Researcher: The target is RimM, a ribosome maturation factor from Gammaproteobacteria, and the binder is a nanobody.

Target sequence: MAGTAPHRHVVLGRVHGLFGVRGWVKVYSYTRPAEAILDYDRWWIGNEGARRCYQVVDGRVQGKTLVARLADDDGQPLPDRDAAVELLDLDIAVERADMPDPEPGEYYWFDLIGLKVVTVDDIDLGQVKAMMETGANDVLVVQGDRERLIPLVVDEYVMSVDLEAGVMTVDWDPDF

Starting nanobody: EVQLVESGGGLVQAGGSLRLSCVASGITIDNDIMAWYRQPPGNERDWVATIYRDLTLYADSVKGRFTVSRDNAKNTLYLQMNSLEPEDTATYYCWDQDNNIWGQGTLVTVSS

Modelled complex:
């Protein structure tokens, strides 16, 4: 890396609470499945611009929540509950480069947000503003002249995604 | 402290109605993607409905019977449940997707 290159961090969770007295934390995970956040051995914890690197030295599912034991970048475990208190309510992020490539036809939400959305007839519908989780399909919130809800169903409604060009092509009636 | 608190659950006969409320404190939910989920006894949590601004989506099993809405002045999410069936028996949870915060749940029991 020549000079300072930007490292893209992706927020995958949040420190939700303390667990026990030895610096274990409770983790609120945004990943699917929720425990997938534990597959990363390094977490960047903090608000954007102020994150510090921690090693995940142990972790498990505890009832309906996740718990993790953290160590600093030198491998020294957090010594007590007071050190863990400083992490409460901070974001947990990983480097984008550490994330595995998704399966074909699957996409990370953060890769989709911001893409330009066009129909198969080259009608511009705007940009992906957000993603909705539902029980059946994830749903794209597309913001253009109005907001549209387009199911993320590859080869039915989402015909292609070109992440390099920043364009998603959908089979969608622009009047619907 | 940020929390979501559901209320309005209870025992109701089949064909009846209930209105659930979810009051948010410590955050404003008016531009958040908000959802209702339910967990039938001994089963996984199932999606029920989602609202974003004035856009709504419903699970097929509740479409036409349930209505999700919000009152931004009261910082409250609602679920109006009509034509209730025994299969609607579950603990109902509200969820703020933007903040990934769940409520504690409110139990709905529909007797035949």
């Amino acid at each position: 890396m020549a000079g300072t290159a930007p490292h893209r961090h992706v927020v995958l969770g949040r420190v939700h609470g303390l667990f026990g007295v030895r610096g274990w934390v409770k983790v609120y995970s945004y990943t699917r499945p929720a425990e997938a956040i534990l597959d990363y051995d390094r977490w960047w914890i903090g608000n954007e611009g102020a994150r510090r690197c921690y090693q995940v030295v142990d972790g498990r599912v505890q009832g309906k929540t996740l718990v993790a034991r953290l160590a600093d970048d030198d491998g020294q475990p957090l010594p007590d509950r007071d050190a863990a208190v400083e992490l409460l309510d901070l974001d947990i992020a990983v480097e984008r480069a550490d994330m595995p490539d998704p399966e074909p036809g699957e996409y990370y939400w953060f890769d989709l947000i911001g893409l330009k959305v066009v129909t198969v007839d080259d009608i511009d519908l705007g940009q992906v503003k957000a993603m909705m989780e539902t029980g059946a399909n994830d749903v794209l919130v597309v913001q253009g002249d109005r907001e549209r809800l387009i199911p993320l169903v590859v080869d039915e409604y989402v015909m292609s995604v070109d992440l390099e060009a920043g364009v998603m092509t959908v089979d969608w009636d622009p009047d619907f | 402290e940020v929390q979501l608190v559901e209320s309005g659950g209870g025992l109701v006969q089949a064909g009846g109605s209930l209105r659930l409320s979810c009051v948010a404190s410590g955050i404003t939910i008016d531009n958040d993607i908000m959802a209702w989920y339910r967990q039938p006894p001994g089963n996984e949590r199932d999606w029920v409905a989602t609202i974003y601004r004035d856009l709504t989506l419903y699970a097929d099993s509740v479409k036409g019977r349930f209505t999700v809405s919000r009152d931004n002045a009261k910082n409250t999410l609602y679920l109006q449940m009509n034509s209730l069936e025994p299969e609607d028996t579950a603990t109902y949870y509200c969820w703020d997707q933007d903040n990934n915060i769940w409520g504690q749940g409110t139990l709905v029991t529909v007797s035949s």

Where is the site?

Modeller: It lies mainly on strands and loops from the target's Lys129 to Leu149, with Trp109 and Tyr30 alongside. Numbering is sequential along each chain, without an antibody scheme. Every structure and binding outcome here comes from computation, with no measurement behind it.

Researcher: The first round is L55R, in the binder's CDR2. Leu55 rests against the target's Glu147 and Leu149.

Modeller: Computed binding drops sharply, and no reliable pose emerges. Despite the nearby glutamate, arginine may be a poor substitute for leucine's nonpolar contact in this version of the loop. The starting design remains the parent sequence.

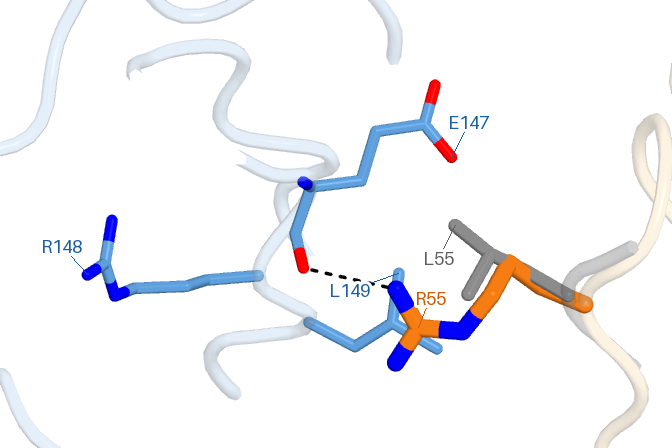
L55R beside the target's Glu147 and Leu149, with the old side chain gray, the new one orange and target residues blue. Here and below, any dashes link polar atoms that lie close in one sampled model; the text follows the consensus of the predictions, so the two can differ.

Researcher: What about L57M/I101L? In CDR2, Leu57 touches the target's Val139 and Leu149; in CDR3, Ile101 has no lasting contact.

Modeller: The pair is predicted to be neutral and is not kept. Met57 covers the same hydrophobic residues, and Leu101 stays clear of the target.

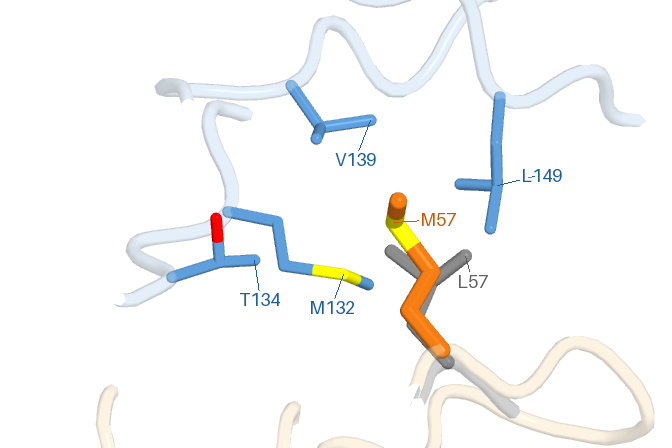
L57M near the target's Val139 and Leu149.

Researcher: Next is T50G/L55M, both in CDR2. Thr50 lies against the target's Met132, and Leu55 against Glu147 and Leu149.

Modeller: This design is more likely to bind, by the model, and becomes the parent sequence. Met55 keeps leucine's partners. Gly50 leaves Met132, as does the binder's Tyr52, while Leu57 moves onto it. The extra room and flexibility may let the loop settle, though neither mutation can be credited alone.

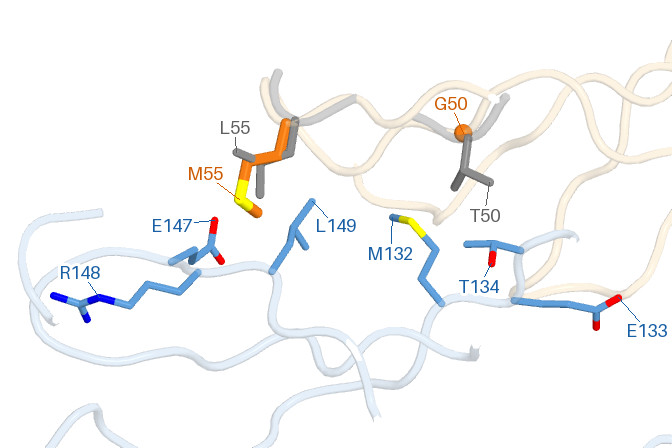
T50G/L55M with the target's Met132, Glu147 and Leu149.

Researcher: And I51F/R53Y, also in CDR2? Ile51 only grazes the target's Met132. Arg53 forms a salt bridge with Glu147 but sits near the positive Lys129.

Modeller: That is predicted to be strongly deleterious, with no dependable pose, so it is dropped. Either ring could crowd the loop, and the salt bridge is no longer possible.

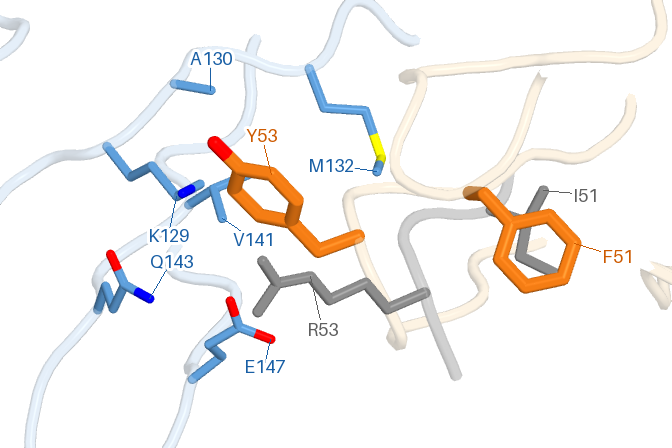
I51F/R53Y overlaid on the parent's pose, near the target's Lys129, Met132 and Glu147.

Researcher: Then I33Y/Y52F. Ile33, in CDR1, contacts the target's Met132, and Tyr52, in CDR2, contacts Val141.

Modeller: Computed binding goes down, and the parent sequence stands. Tyr33 keeps Met132 and hydrogen-bonds to the target's Glu133 backbone, while Phe52 touches Met132 and Val141. These added contacts do not explain the decline.

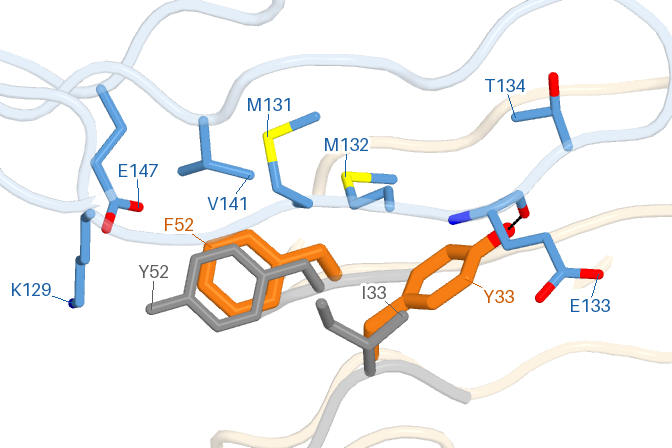
I33Y/Y52F around the target's Met132, Glu133 and Val141.

Researcher: What does R53Y do alone, replacing the arginine that pairs with the target's Glu147?

Modeller: The design is far less likely to bind, by the model, and is discarded without a trustworthy pose. This mutation is thus enough to account for the earlier result with I51F. Either the lost charge or the rigid ring could be responsible.

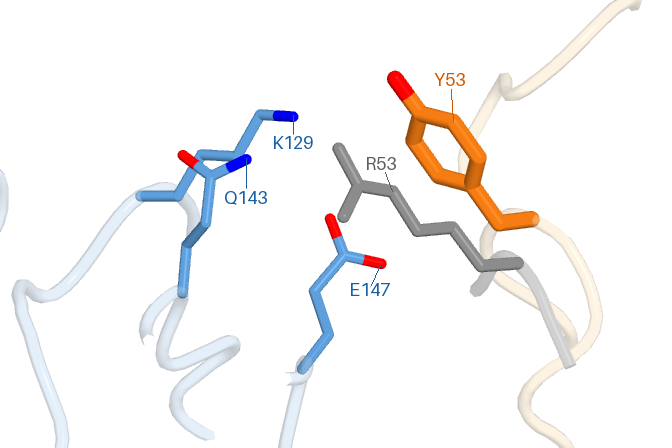
R53Y near the target's Lys129, Gln143 and Glu147.

Researcher: Now I33V/R53T, shortening the side chains that face the target's Met132 and Glu147.

Modeller: Computed binding holds about level, so the parent sequence stays. Val33 still reaches Met132, and Thr53 hydrogen-bonds to Glu147, although the binder's framework Tyr37 loses its bond to Glu133. The salt bridge appears dispensable, which points to tyrosine's shape as the earlier problem.

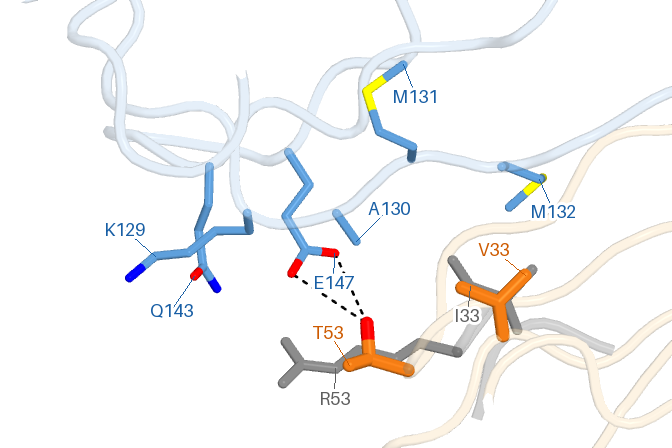
I33V/R53T beside the target's Met132 and Glu147.

Researcher: How about N99H in CDR3? Asn99 makes a backbone hydrogen bond with the target's Arg14.

Modeller: It is predicted to be neutral and is not adopted. His99 makes no persistent contact, suggesting that the bond contributes little.

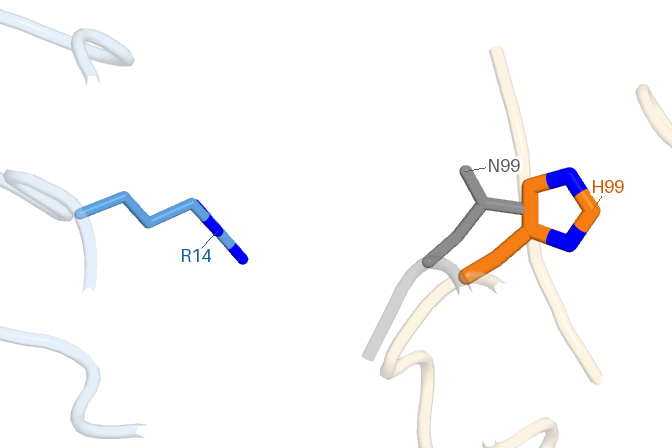
N99H near the target's Arg14.

Researcher: Next, G50T/M55A. Gly50 has no regular partner, while Met55 lies on the target's Glu147 and Leu149.

Modeller: Computed binding falls steeply, no convincing pose is found, and the pair is dropped. The starting design accommodates Thr50, so I suspect alanine is too short to cover Leu149, though it is not tested alone.

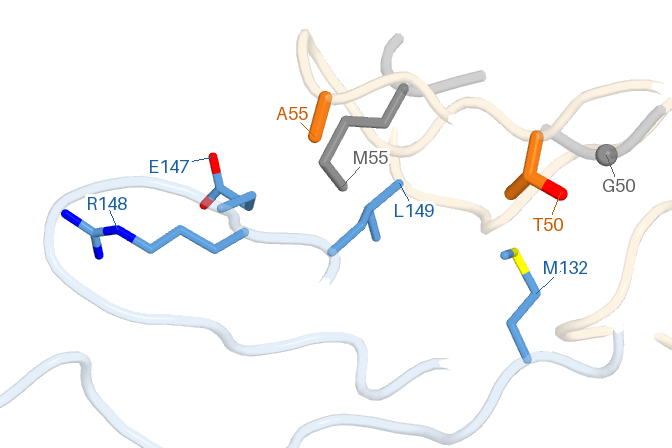
G50T/M55A with the target's Met132, Glu147 and Leu149.

Researcher: What of R53H/N99Y? Those replace the binder's salt bridge partner for Glu147 and its backbone contact with Arg14.

Modeller: Together they are predicted to be deleterious, leaving the parent sequence in place. His53 hydrogen-bonds to Glu147, and Tyr99 just brushes the target's Arg14 and Tyr28. A ring at 53 may again fit awkwardly, but Tyr99 could share the cost.

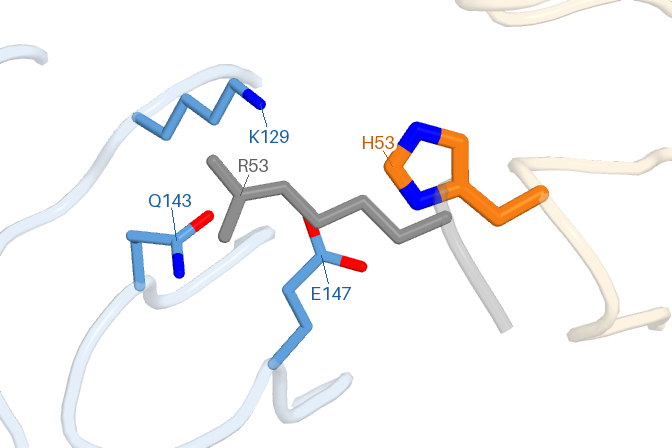
R53H near the target's Lys129 and Glu147.

Researcher: Then W95Y/N100Y, in CDR3. Trp95 leans on the target's Glu133. Asn100 touches Tyr28 and Tyr30, hydrogen-bonding to the former.

Modeller: Computed binding goes up, and this is the new parent sequence. Tyr95 hardly reaches Glu133. Tyr100 sits against Tyr30 and bonds through its backbone to Arg14, while the binder's framework Trp102 takes over the hydrogen bond to Tyr28. Aromatic packing plausibly helps, but the two mutations are not separated.

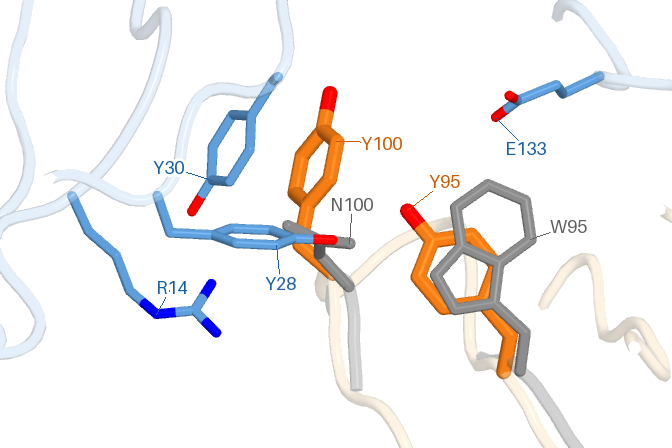
W95Y/N100Y among the target's Arg14, Tyr28, Tyr30 and Glu133.

Researcher: And Y52T? The binder's Tyr52 now hydrogen-bonds to the target's Lys129 and lies against Val141 and Glu147.

Modeller: It is predicted to be beneficial and is carried forward. Thr52 hydrogen-bonds to Glu147, as does the backbone of the binder's Asp54, despite the like charges. Arg53 trades its salt bridge for a hydrogen bond to the target's Gln143. The small polar side chain probably lets CDR2 rearrange around Glu147.

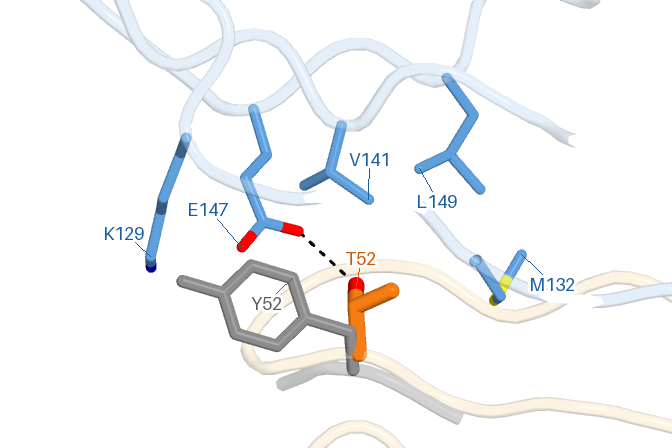
Y52T beside the target's Lys129, Val141 and Glu147.

Researcher: Next comes Y95F/Q97N, in CDR3. Tyr95 skims the target's Tyr28 and Glu133. Gln97 rests on Trp109 and hydrogen-bonds to the backbone of Met131 and Glu133.

Modeller: The result is less likely to bind, by the model, and is set aside. Phe95 loses touch, and Trp102 loses its bond to Tyr28. Asn97 keeps the Met131 bond and touches Met132 but misses Trp109 and Glu133. Glutamine's extra length may matter, as might tyrosine's hydroxyl.

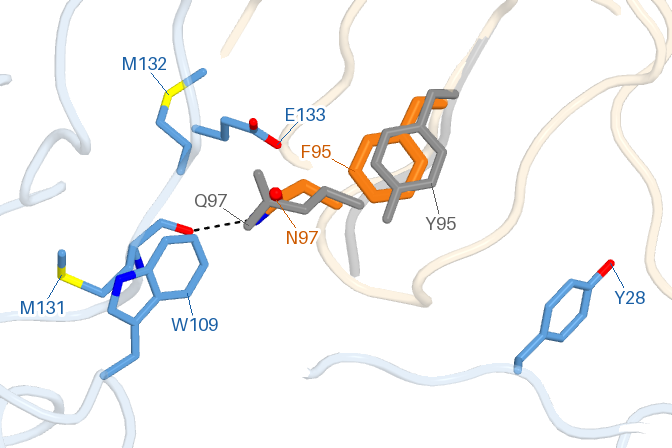
Y95F/Q97N near the target's Trp109, Met131 and Glu133.

Researcher: What about R53E/M55R? Arg53 bonds to the target's Gln143, close to Lys129, and Met55 covers Leu149.

Modeller: Computed binding is essentially unchanged, as is the parent sequence. Glu53 forms a salt bridge with Lys129 but approaches the negative Glu147, perhaps an even trade. Arg55 lies along Leu149 and hydrogen-bonds to the Glu147 backbone.

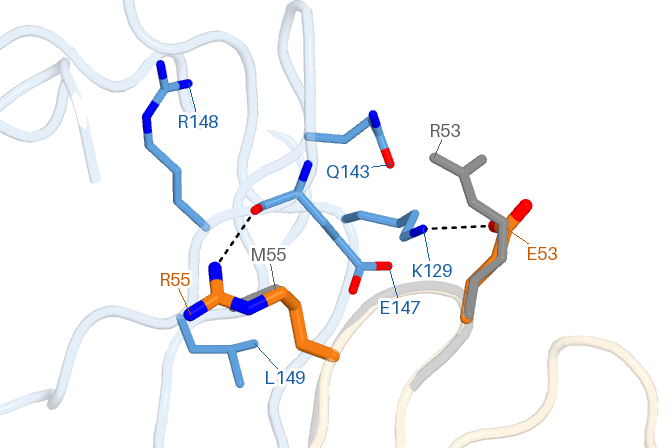
R53E/M55R with the target's Lys129, Glu147 and Leu149.

Researcher: Now T52R/L57Y. Thr52 hydrogen-bonds to the target's Glu147, and Leu57 contacts Met132.

Modeller: The design is much less likely to bind, by the model, and is not kept. Arg52 touches Val141, and both it and Arg53 form salt bridges with Glu147, but Asp54 loses its contacts there. Tyr57 leaves Met132 for the target's Thr134 and Val139. The added bulk probably displaces the loop, outweighing the charge pairing.

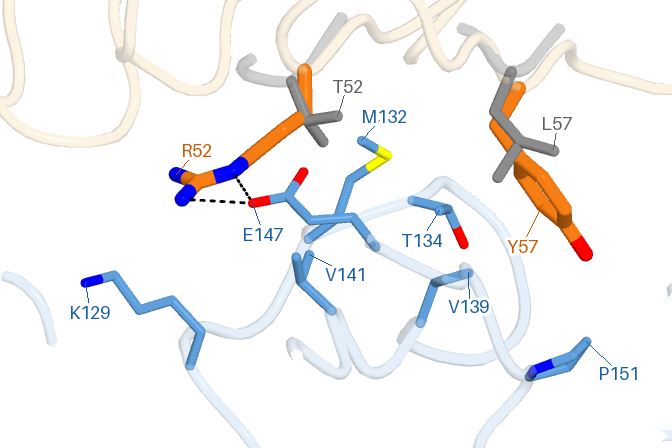
T52R/L57Y around the target's Met132, Val139, Val141 and Glu147.

Researcher: And D32H/M55R? Asp32, in CDR1, has no stable contact, and Met55 sits on the target's Leu149.

Modeller: This is predicted to be neutral and is not adopted. His32 stays off the target. Arg55 again lies along Leu149 and bonds to the Glu147 backbone, though near the target's positive Arg146. Arginine's large cost in the first round therefore seems to depend on context, possibly the residues then at 50 and 52.

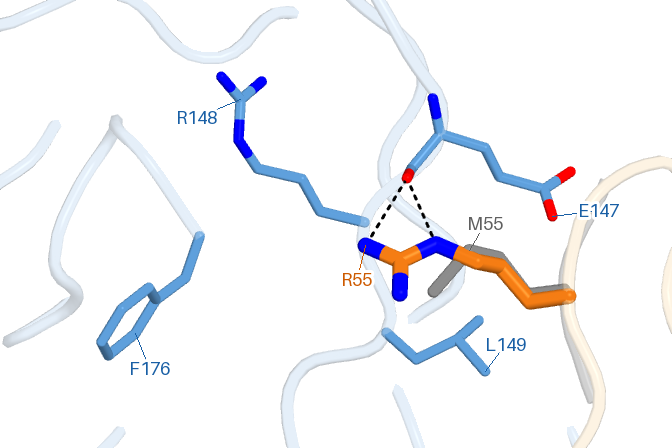
M55R beside the target's Glu147 and Leu149.

Researcher: Which design is best overall?

Modeller: The one carrying T50G/Y52T/L55M/W95Y/N100Y. It is far more likely to bind than the starting design, by the model, although its predicted interface is only moderately confident.

Final sequence: EVQLVESGGGLVQAGGSLRLSCVASGITIDNDIMAWYRQPPGNERDWVAGITRDMTLYADSVKGRFTVSRDNAKNTLYLQMNSLEPEDTATYYCYDQDNYIWGQGTLVTVSS

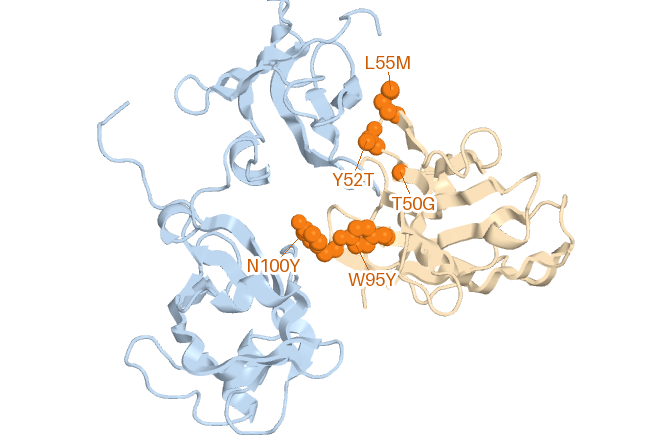
The final complex, with the target pale blue, the binder pale orange and side chains that differ from the start as orange spheres.

Researcher: So what does this target want from a binder?

Modeller: The predictions favor nonpolar cover for the target's Met132, here from Ile33 and Leu57, and a side chain at 55 long enough to lie on Leu149. Methionine serves there, while arginine is tolerated only in the later designs. They favor a small hydrogen-bonding residue at 52 facing Glu147, with glycine at 50. Position 53 accepts arginine, or threonine or glutamate in the pairs tried.

In CDR3, they favor Gln97 reaching Trp109 and the backbone of Met131 and Glu133, and Tyr100 against Tyr30, accompanied by Tyr95. The binder's framework also contributes, with Tyr37 and Trp47 at the Glu133 loop and Trp102 at Tyr28.

The clearest thing to avoid is tyrosine at 53. Paired mutations also count against alanine at 55, shortening Gln97, a bulky ring at 33, and enlarging 52 and 57 together, even when that adds salt bridges.